# Substitutions in a minibinder against Arabidopsis At4g26485

Our target is the uncharacterized protein At4g26485 from Arabidopsis thaliana.

Target sequence: MEISEKWIRHYSSTHKILLVGEGNFSFSLCLASAFGSAMNITATSLDSEDELSIKYMDAVDNINILKRYGCDIQHEVDVHTMSFDNSLSLQRYDRIVFNFPHAGSRFFGRELSSRAIESHKELVRGFLENAKEMLEEDGEIHITHKTTYPFSDWGIKKLGKGEGLKLLKKSKFELSHYPGYITKRGSGGRRSDDYFPVGECSTYMFTQS

Starting minibinder: MLTKKQFEQLIQNFQMALKLADDMEGEIEEVRAVLDEAKEEGKLSDDQYNKAMQMVDEVEAQWEAEQ

Modelled complex:
């Protein structure tokens, strides 16, 4: 039997992939659709199953599709403790991905303050500390993040270096490269012009030194 | 002190925050507070602070006229 490898950007259908911090699971679903399978994908969220059903109308549908693709779905996964979670740490991953890490705030303007930035940096640091213990040989840790001020002050590269990681590559992020990620919700009845444009973003790709 | 490019990016990010606000009155108050904090921390020159506050004043005035 021939099994054809599929690629979407930095991700292969043969990669063991851990996705953390999913909201509506649309990124996970984008990868699964491109691969025609989610057998190698573990998709996780901090939210409980009940919280997801309340917060995101489409999350339940996306998860059901992911399960049909063979995806391992985990709820209530905290990046600060995930390396001690036996349901996750019994295997190693070729790609560990955290898109747009965010510590949360009621007001977008508050996210631009020095205090909020320190909370976000601590979230990223905790993620890197745990993810580095879960990498397969030659595995990569990916963080997608805005590169404009003050988001540039998060110092993603410096945080990785502080955890003993090496920045292998920094690649410009284009939302259009990931069909179904966010874009479907932008057209779904909210004022489309109020879509939160990601602006200038990059994917930071780290490896073990 | 922010460079010219950093300041332009900050203004664009504040403008986006105001555009996306669910609670405009609350968001305006938070943006002003964050600008005050940045000034106190020595990140904004007097000119930068005044320009940023003028931008917020203009957004607030336009929002109030539309109410």
């Amino acid at each position: 039997m021939e099994i054809s490898e599929k690629w979407i950007r930095h991700y292969s259908s043969t990669h063991k992939i851990l996705l953390v911090g999913e909201g509506n699971f649309s990124f996970s679903l984008c990868l699964a659709s491109a691969f025609g399978s989610a057998m190698n994908i573990t998709a996780t969220s901090l939210d409980s199953e009940d919280e997801l059903s309340i917060k995101y109308m489409d999350a339940v549908d996306n998860i059901n599709i992911l399960k049909r693709y063979g995806c391992d779905i985990q709820h209530e996964v905290d990046v600060h403790t995930m390396s001690f979670d036996n349901s996750l740490s019994l295997q190693r991953y070729d790609r560990i991905v955290f898109n747009f890490p965010h510590a949360g705030s009621r007001f977008f303007g508050r996210e631009l303050s020095s205090r909020a930035i320190e909370s976000h940096k601590e979230l990223v640091r905790g993620f890197l500390e745990n993810a580095k213990e879960m990498l397969e040989e030659d595995g990569e840790i990916h963080i997608t993040h805005k590169t404009t001020y003050p988001f540039s002050d998060w110092g993603i590269k410096k945080l990785g270096k502080g955890e003993g990681l090496k920045l292998l590559k920094k690649s410009k992020f284009e939302l259009s490269h990931y069909p179904g990620y966010i874009t479907k919700r932008g057209s779904g009845g909210r004022r489309s012009d109020d879509y939160f444009p990601v602006g200038e973003c990059s994917t930071y790709m780290f490896t073990q030194s | 002190m922010l460079t010219k490019k950093q300041f332009e990016q900050l203004i664009q990010n504040f403008q986006m925050a105001l555009k996306l606000a669910d609670d405009m009155e609350g968001e305006i108050e938070e943006v002003r507070a964050v600008l005050d904090e940045a000034k106190e921390e020595g990140k904004l020159s007097d000119d930068q602070y005044n320009k940023a506050m003028q931008m917020v004043d203009e957004v607030e005035a336009q929002w109030e006229a539309e109410q």

Every structure and binding change here is a computational prediction, not a measurement.

## Gln6→Asp

We begin with the starting design as our reference. Binder Gln6, in helix 1, rests against target Tyr149, and here it becomes aspartate. In simulations of the complex, this variant binds far less favorably than the reference. It has no reliable placement on the target, so we can only infer that aspartate is too short to cover the ring.

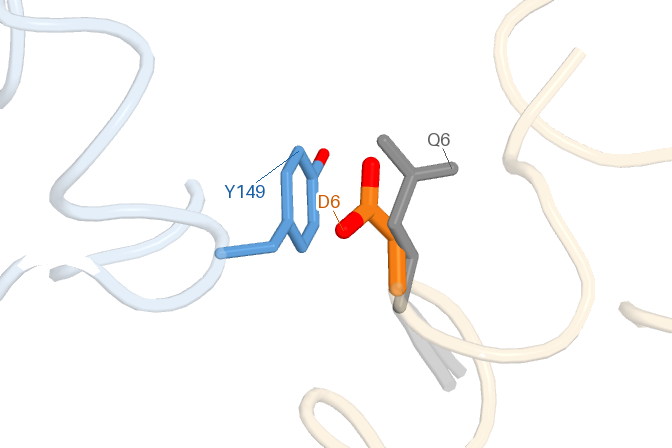
Gln6→Asp beside target Tyr149, with the old side chain gray, the new one orange and the target blue. Here and below, any dashes link polar atoms that lie close in one sampled model; a bond that most other predictions lack is treated as absent in the text.

## Gln9→Trp

One turn along, binder Gln9 touches target Thr148 and hydrogen-bonds to the Tyr149 backbone. Built from the reference, the tryptophan variant is predicted to be much the weaker binder. Its bound position is uncertain. A bulky indole probably cannot reproduce the hydrogen bond of a slender amide.

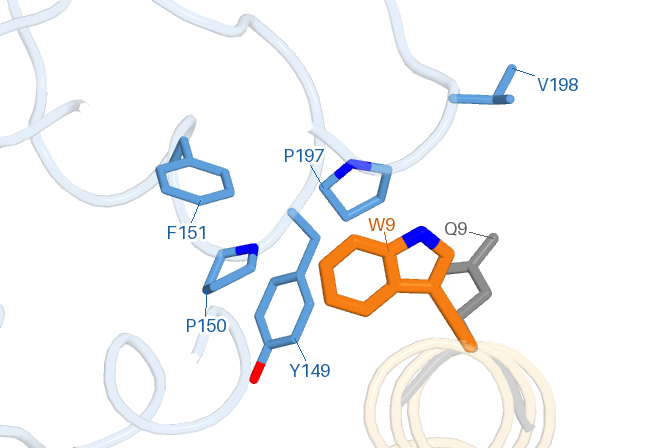
Gln9→Trp near target Tyr149, Pro150 and Phe151, with the old binder overlaid on the new pose.

## Glu30→Tyr

Over in helix 2, binder Glu30 lies against target Phe107 and forms a salt bridge with Arg110. Per the model, Glu30→Tyr impairs recognition of the target.

The tyrosine meets target Phe108 and Gly109 and hydrogen-bonds to Glu111, but the binder shifts. Although some contacts form elsewhere, binder Leu10 leaves target Tyr149, and binder Asn13 leaves target Leu112 and Phe151. Those losses, with the salt bridge, likely outweigh the gains.

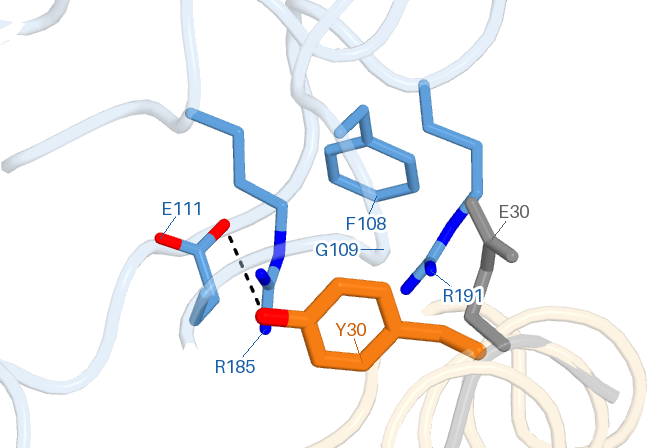
Glu30→Tyr near target Phe108, Gly109 and Glu111, with the old binder overlaid on the new pose.

## Glu41→Tyr

Farther along helix 2, binder Glu41 hydrogen-bonds to target Ser114. The Glu41→Tyr variant is predicted to be strongly affinity-lowering. No dependable complex emerges; perhaps a large phenol cannot meet the serine as the carboxylate does.

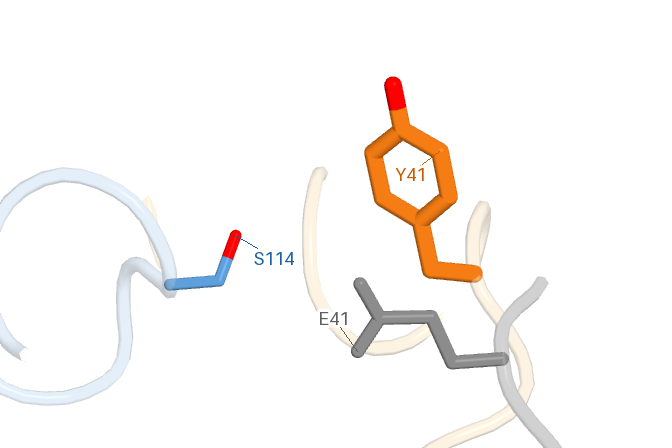
Glu41→Tyr beside target Ser114.

## Glu27→Leu

Binder Glu27 contacts target Phe107 and Phe108 and hydrogen-bonds to the backbone of Phe108 and Gly109. Following Glu27→Leu, computed affinity falls sharply, and the binder finds no convincing position. Leucine might suit the aromatic neighbors, but its side chain cannot accept hydrogen bonds, which probably matters more.

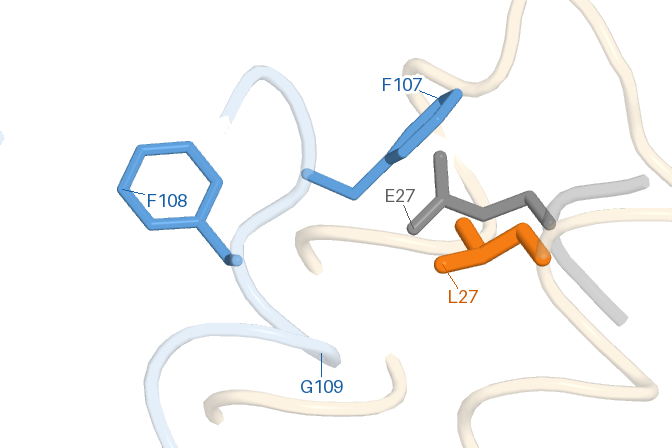
Glu27→Leu with target Phe107, Phe108 and Gly109.

## Glu37→Trp

Now tryptophan replaces binder Glu37, another salt-bridge partner of target Arg110. The simulated variant binds far less favorably than the reference. Its docking is unreliable, but trading a complementary charge for bulk is a plausible cause.

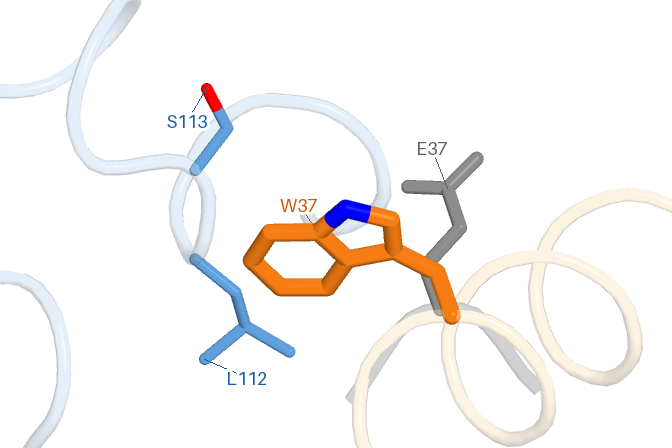
Glu37→Trp near target Leu112 and Ser113, with the old binder overlaid on the new pose.

## Leu10→Tyr

Back in helix 1, binder Leu10 sits against target Tyr149. Put tyrosine there, and the variant is predicted to be a much weaker binder than the reference. The model cannot settle on an arrangement. The longer, rigid side chain may crowd a space that leucine fits.

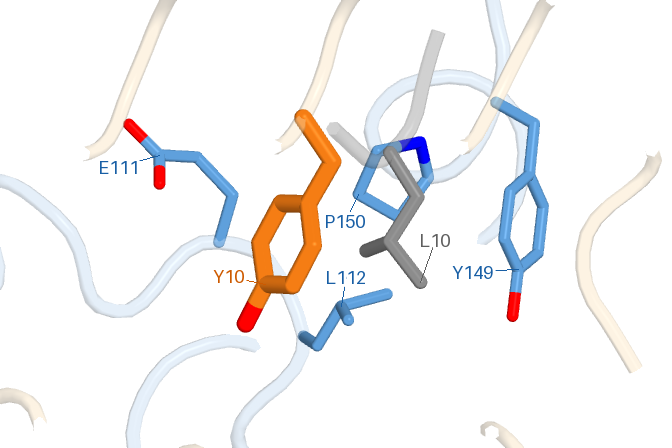
Leu10→Tyr among target Leu112, Tyr149 and Pro150.

## Gln6→Val

We return to binder Gln6 and its contact with target Tyr149, this time substituting valine. According to the model, recognition is severely impaired, with no trustworthy bound structure. Valine is uncharged, so aspartate's charge cannot be the whole story here. Both are short, and neither favors a helix as glutamine does.

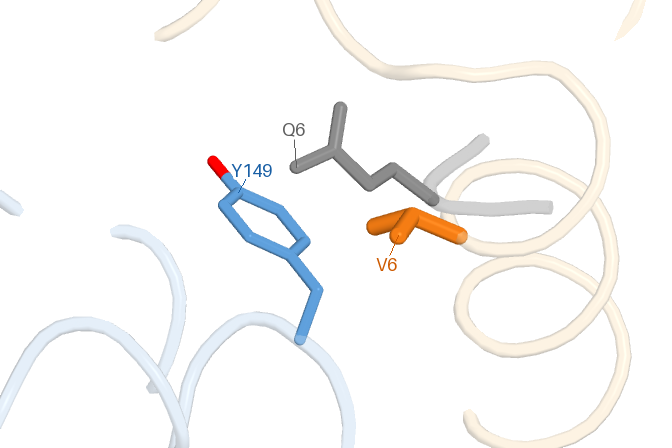
Gln6→Val beside target Tyr149.

## Gln6→Ile

What about isoleucine, one carbon larger, facing that same target Tyr149? Gln6→Ile is predicted to be strongly affinity-lowering, again without a well-defined complex. Hydrophobicity alone seems insufficient. Like valine, isoleucine branches next to the backbone and lacks glutamine's reach.

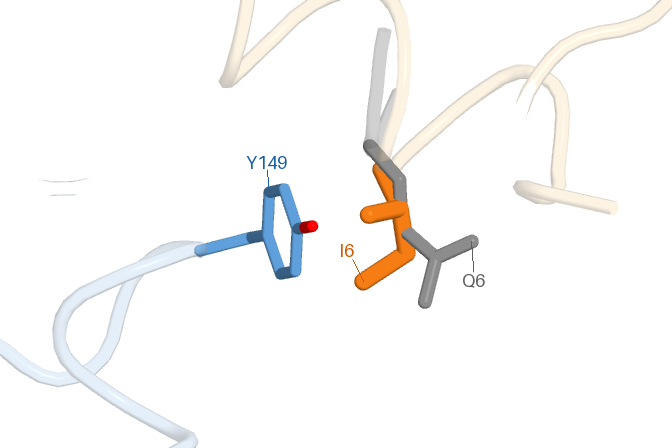
Gln6→Ile beside target Tyr149.

## Gly26→Gln

Binder Gly26, in helix 2, only grazes target Phe107. Following Gly26→Gln, computed affinity increases over the reference.

Glutamine now lies against Phe107, although binder Asp23 gives up that ring and binder Leu20 loses target Phe196. The added surface probably helps, and replacing flexible glycine may steady the helix. This variant becomes our reference.

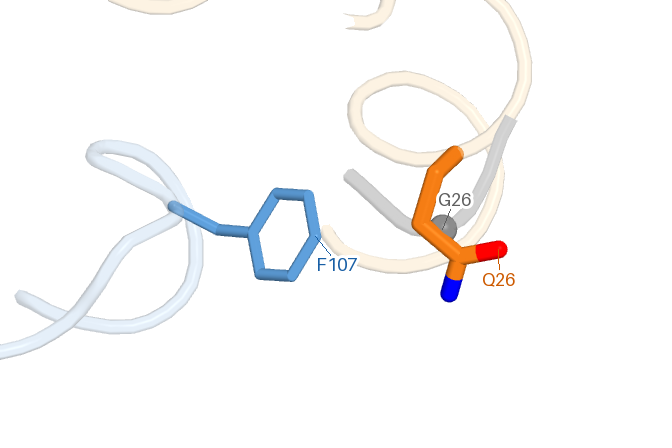
Gly26→Gln beside target Phe107.

## Glu27→Leu alongside Gln26

With Gln26 next door, binder Glu27 still touches target Phe107 and hydrogen-bonds to the Phe108 and Gly109 backbone. In simulations, the leucine variant binds far less favorably than the new reference. Its placement is again uncertain, suggesting that the neighboring glutamine cannot make up for those hydrogen bonds.

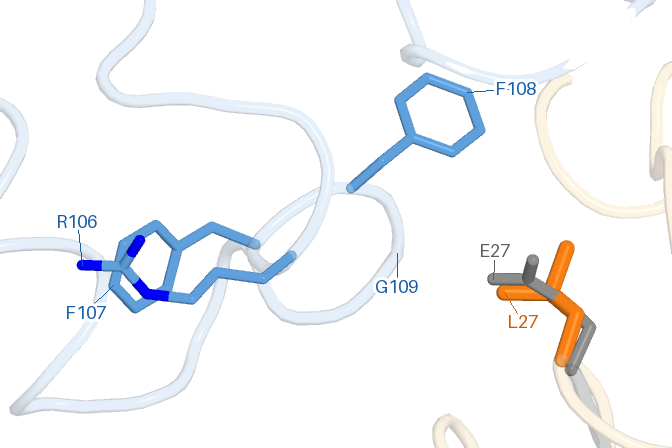
Glu27→Leu with target Arg106, Phe107, Phe108 and Gly109.

## Gln9→Glu

In this reference, binder Gln9 touches target Thr148 and Tyr149 and hydrogen-bonds to the latter's backbone. The glutamate variant is predicted to be the slightly stronger binder.

Nearly identical in shape, glutamate keeps those interactions. It also brings a like charge near target Glu200, and binder Leu20 loses target Pro197, so the contacts don't explain the small gain. We carry Glu9 forward with Gln26.

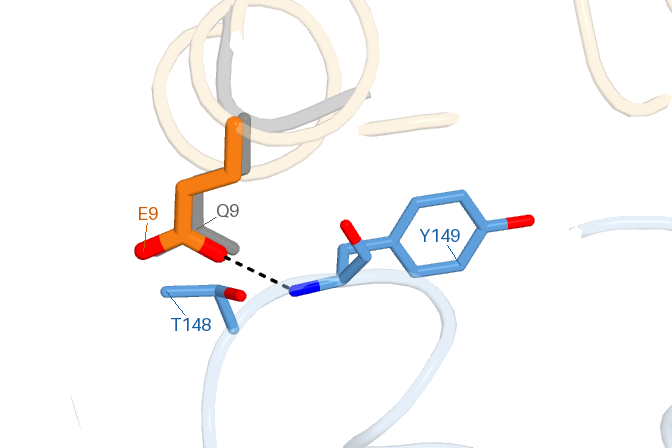
Gln9→Glu with target Thr148 and Tyr149.

## Ala38→Tyr

Binder Ala38, in helix 2, makes no lasting contact with the target. Per the model, Ala38→Tyr greatly enhances recognition.

The tyrosine reaches target Tyr149 and hydrogen-bonds to the Leu112 backbone. Elsewhere, binder Leu20 regains target Phe196, while binder Asp22 loses a salt bridge to target Arg191. The ring likely fills space that alanine leaves empty, with the hydroxyl anchoring it. Tyr38 joins the reference.

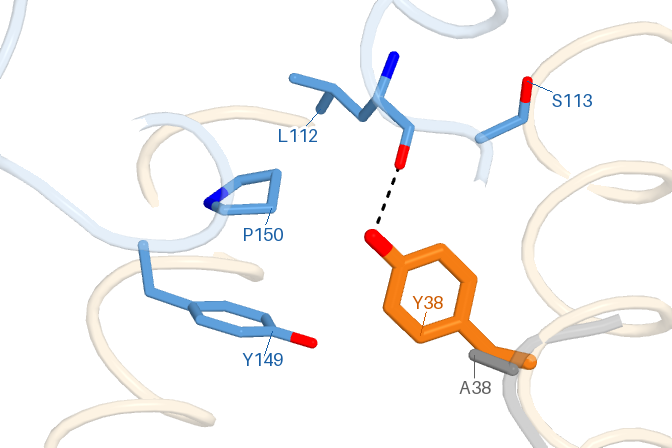
Ala38→Tyr among target Leu112, Ser113, Tyr149 and Pro150.

## Glu9→Val

Binder Glu9, still against target Thr148 and Tyr149 with its hydrogen bond intact, now becomes valine. This variant is predicted to be strongly affinity-lowering.

Valine only brushes those residues and loses the bond. Binder Leu10 and Asn13 lose contacts too, though Leu20 and Asp22 gain some. Taken with tryptophan, this suggests that position 9 needs a slim side chain with a polar tip. We keep Glu9.

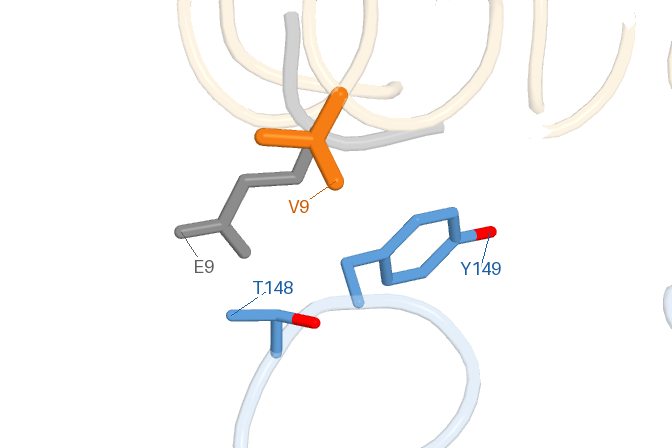
Glu9→Val with target Thr148 and Tyr149.

## Gln6→Tyr

Binder Gln6 still rests on target Tyr149. Following Gln6→Tyr, computed affinity is roughly maintained, and the reference stays as it is.

Tyrosine preserves that contact, while binder Leu20 and Asp22 gain polar contacts with target Arg191 and Arg106, respectively. Reach may be what glutamine and tyrosine share, though the shorter residues belong to variants of the starting design, so the comparison is imperfect.

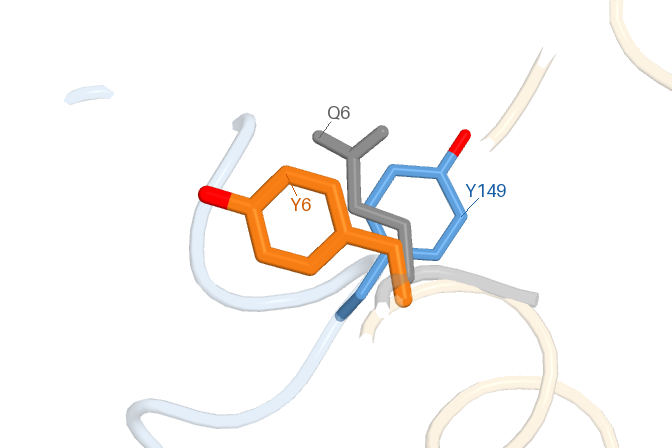
Gln6→Tyr beside target Tyr149.

## Leu2→His

Binder Leu2, in the loop before helix 1, also touches target Tyr149. Per the model, Leu2→His probably impairs recognition. Histidine holds no consistent contact, and new polar interactions at binder Leu20 and Asp22 apparently don't repay the lost hydrophobic packing. We keep leucine.

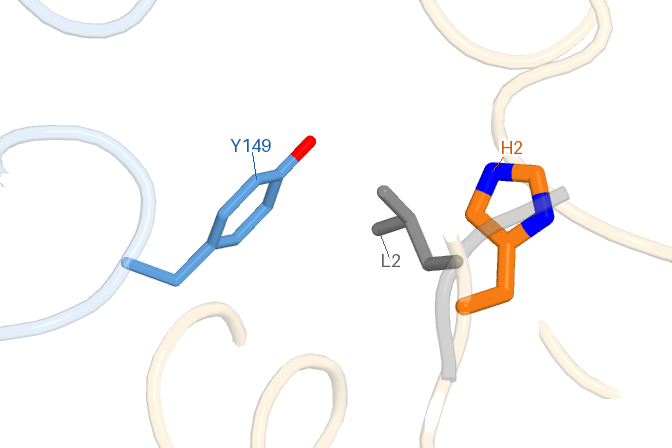
Leu2→His beside target Tyr149.

## The design with Gln9→Glu, Gly26→Gln and Ala38→Tyr

The best design of the series carries these three substitutions. Its interface is confidently modelled, and it is predicted to bind far better than the start.

Final sequence: MLTKKQFEELIQNFQMALKLADDMEQEIEEVRAVLDEYKEEGKLSDDQYNKAMQMVDEVEAQWEAEQ

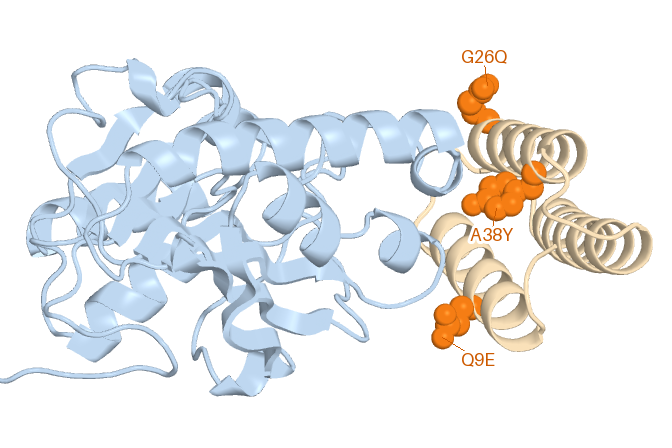
The final complex, with the target pale blue, the binder pale orange and the substituted side chains as orange spheres.

So what does this target want? Around target Tyr149, the predictions favor binder leucines at 2 and 10, a far-reaching glutamine or tyrosine at 6, and glutamate or glutamine at 9 to bond with the backbone. Tyrosine at 38 gives the largest predicted gain, spanning target Tyr149 and Leu112. Binder Asn13, Phe14, Met16, Ala17 and Leu20 also line the interface, though their preferences are untested.

Along helix 2, the predictions favor glutamine at 26 against target Phe107. They also favor keeping the binder's glutamates: Glu27 for the target backbone at Phe108 and Gly109, Glu30 and Glu37 for target Arg110, and Glu41 for target Ser114.

They argue against short or beta-branched residues at 6 and 9, leucine at 27, and the large aromatics tried at 9, 10, 30, 37 and 41. In this series, added bulk is predicted to pay where a small residue leaves the target nearly untouched, and to cost where it displaces a hydrogen bond or salt bridge.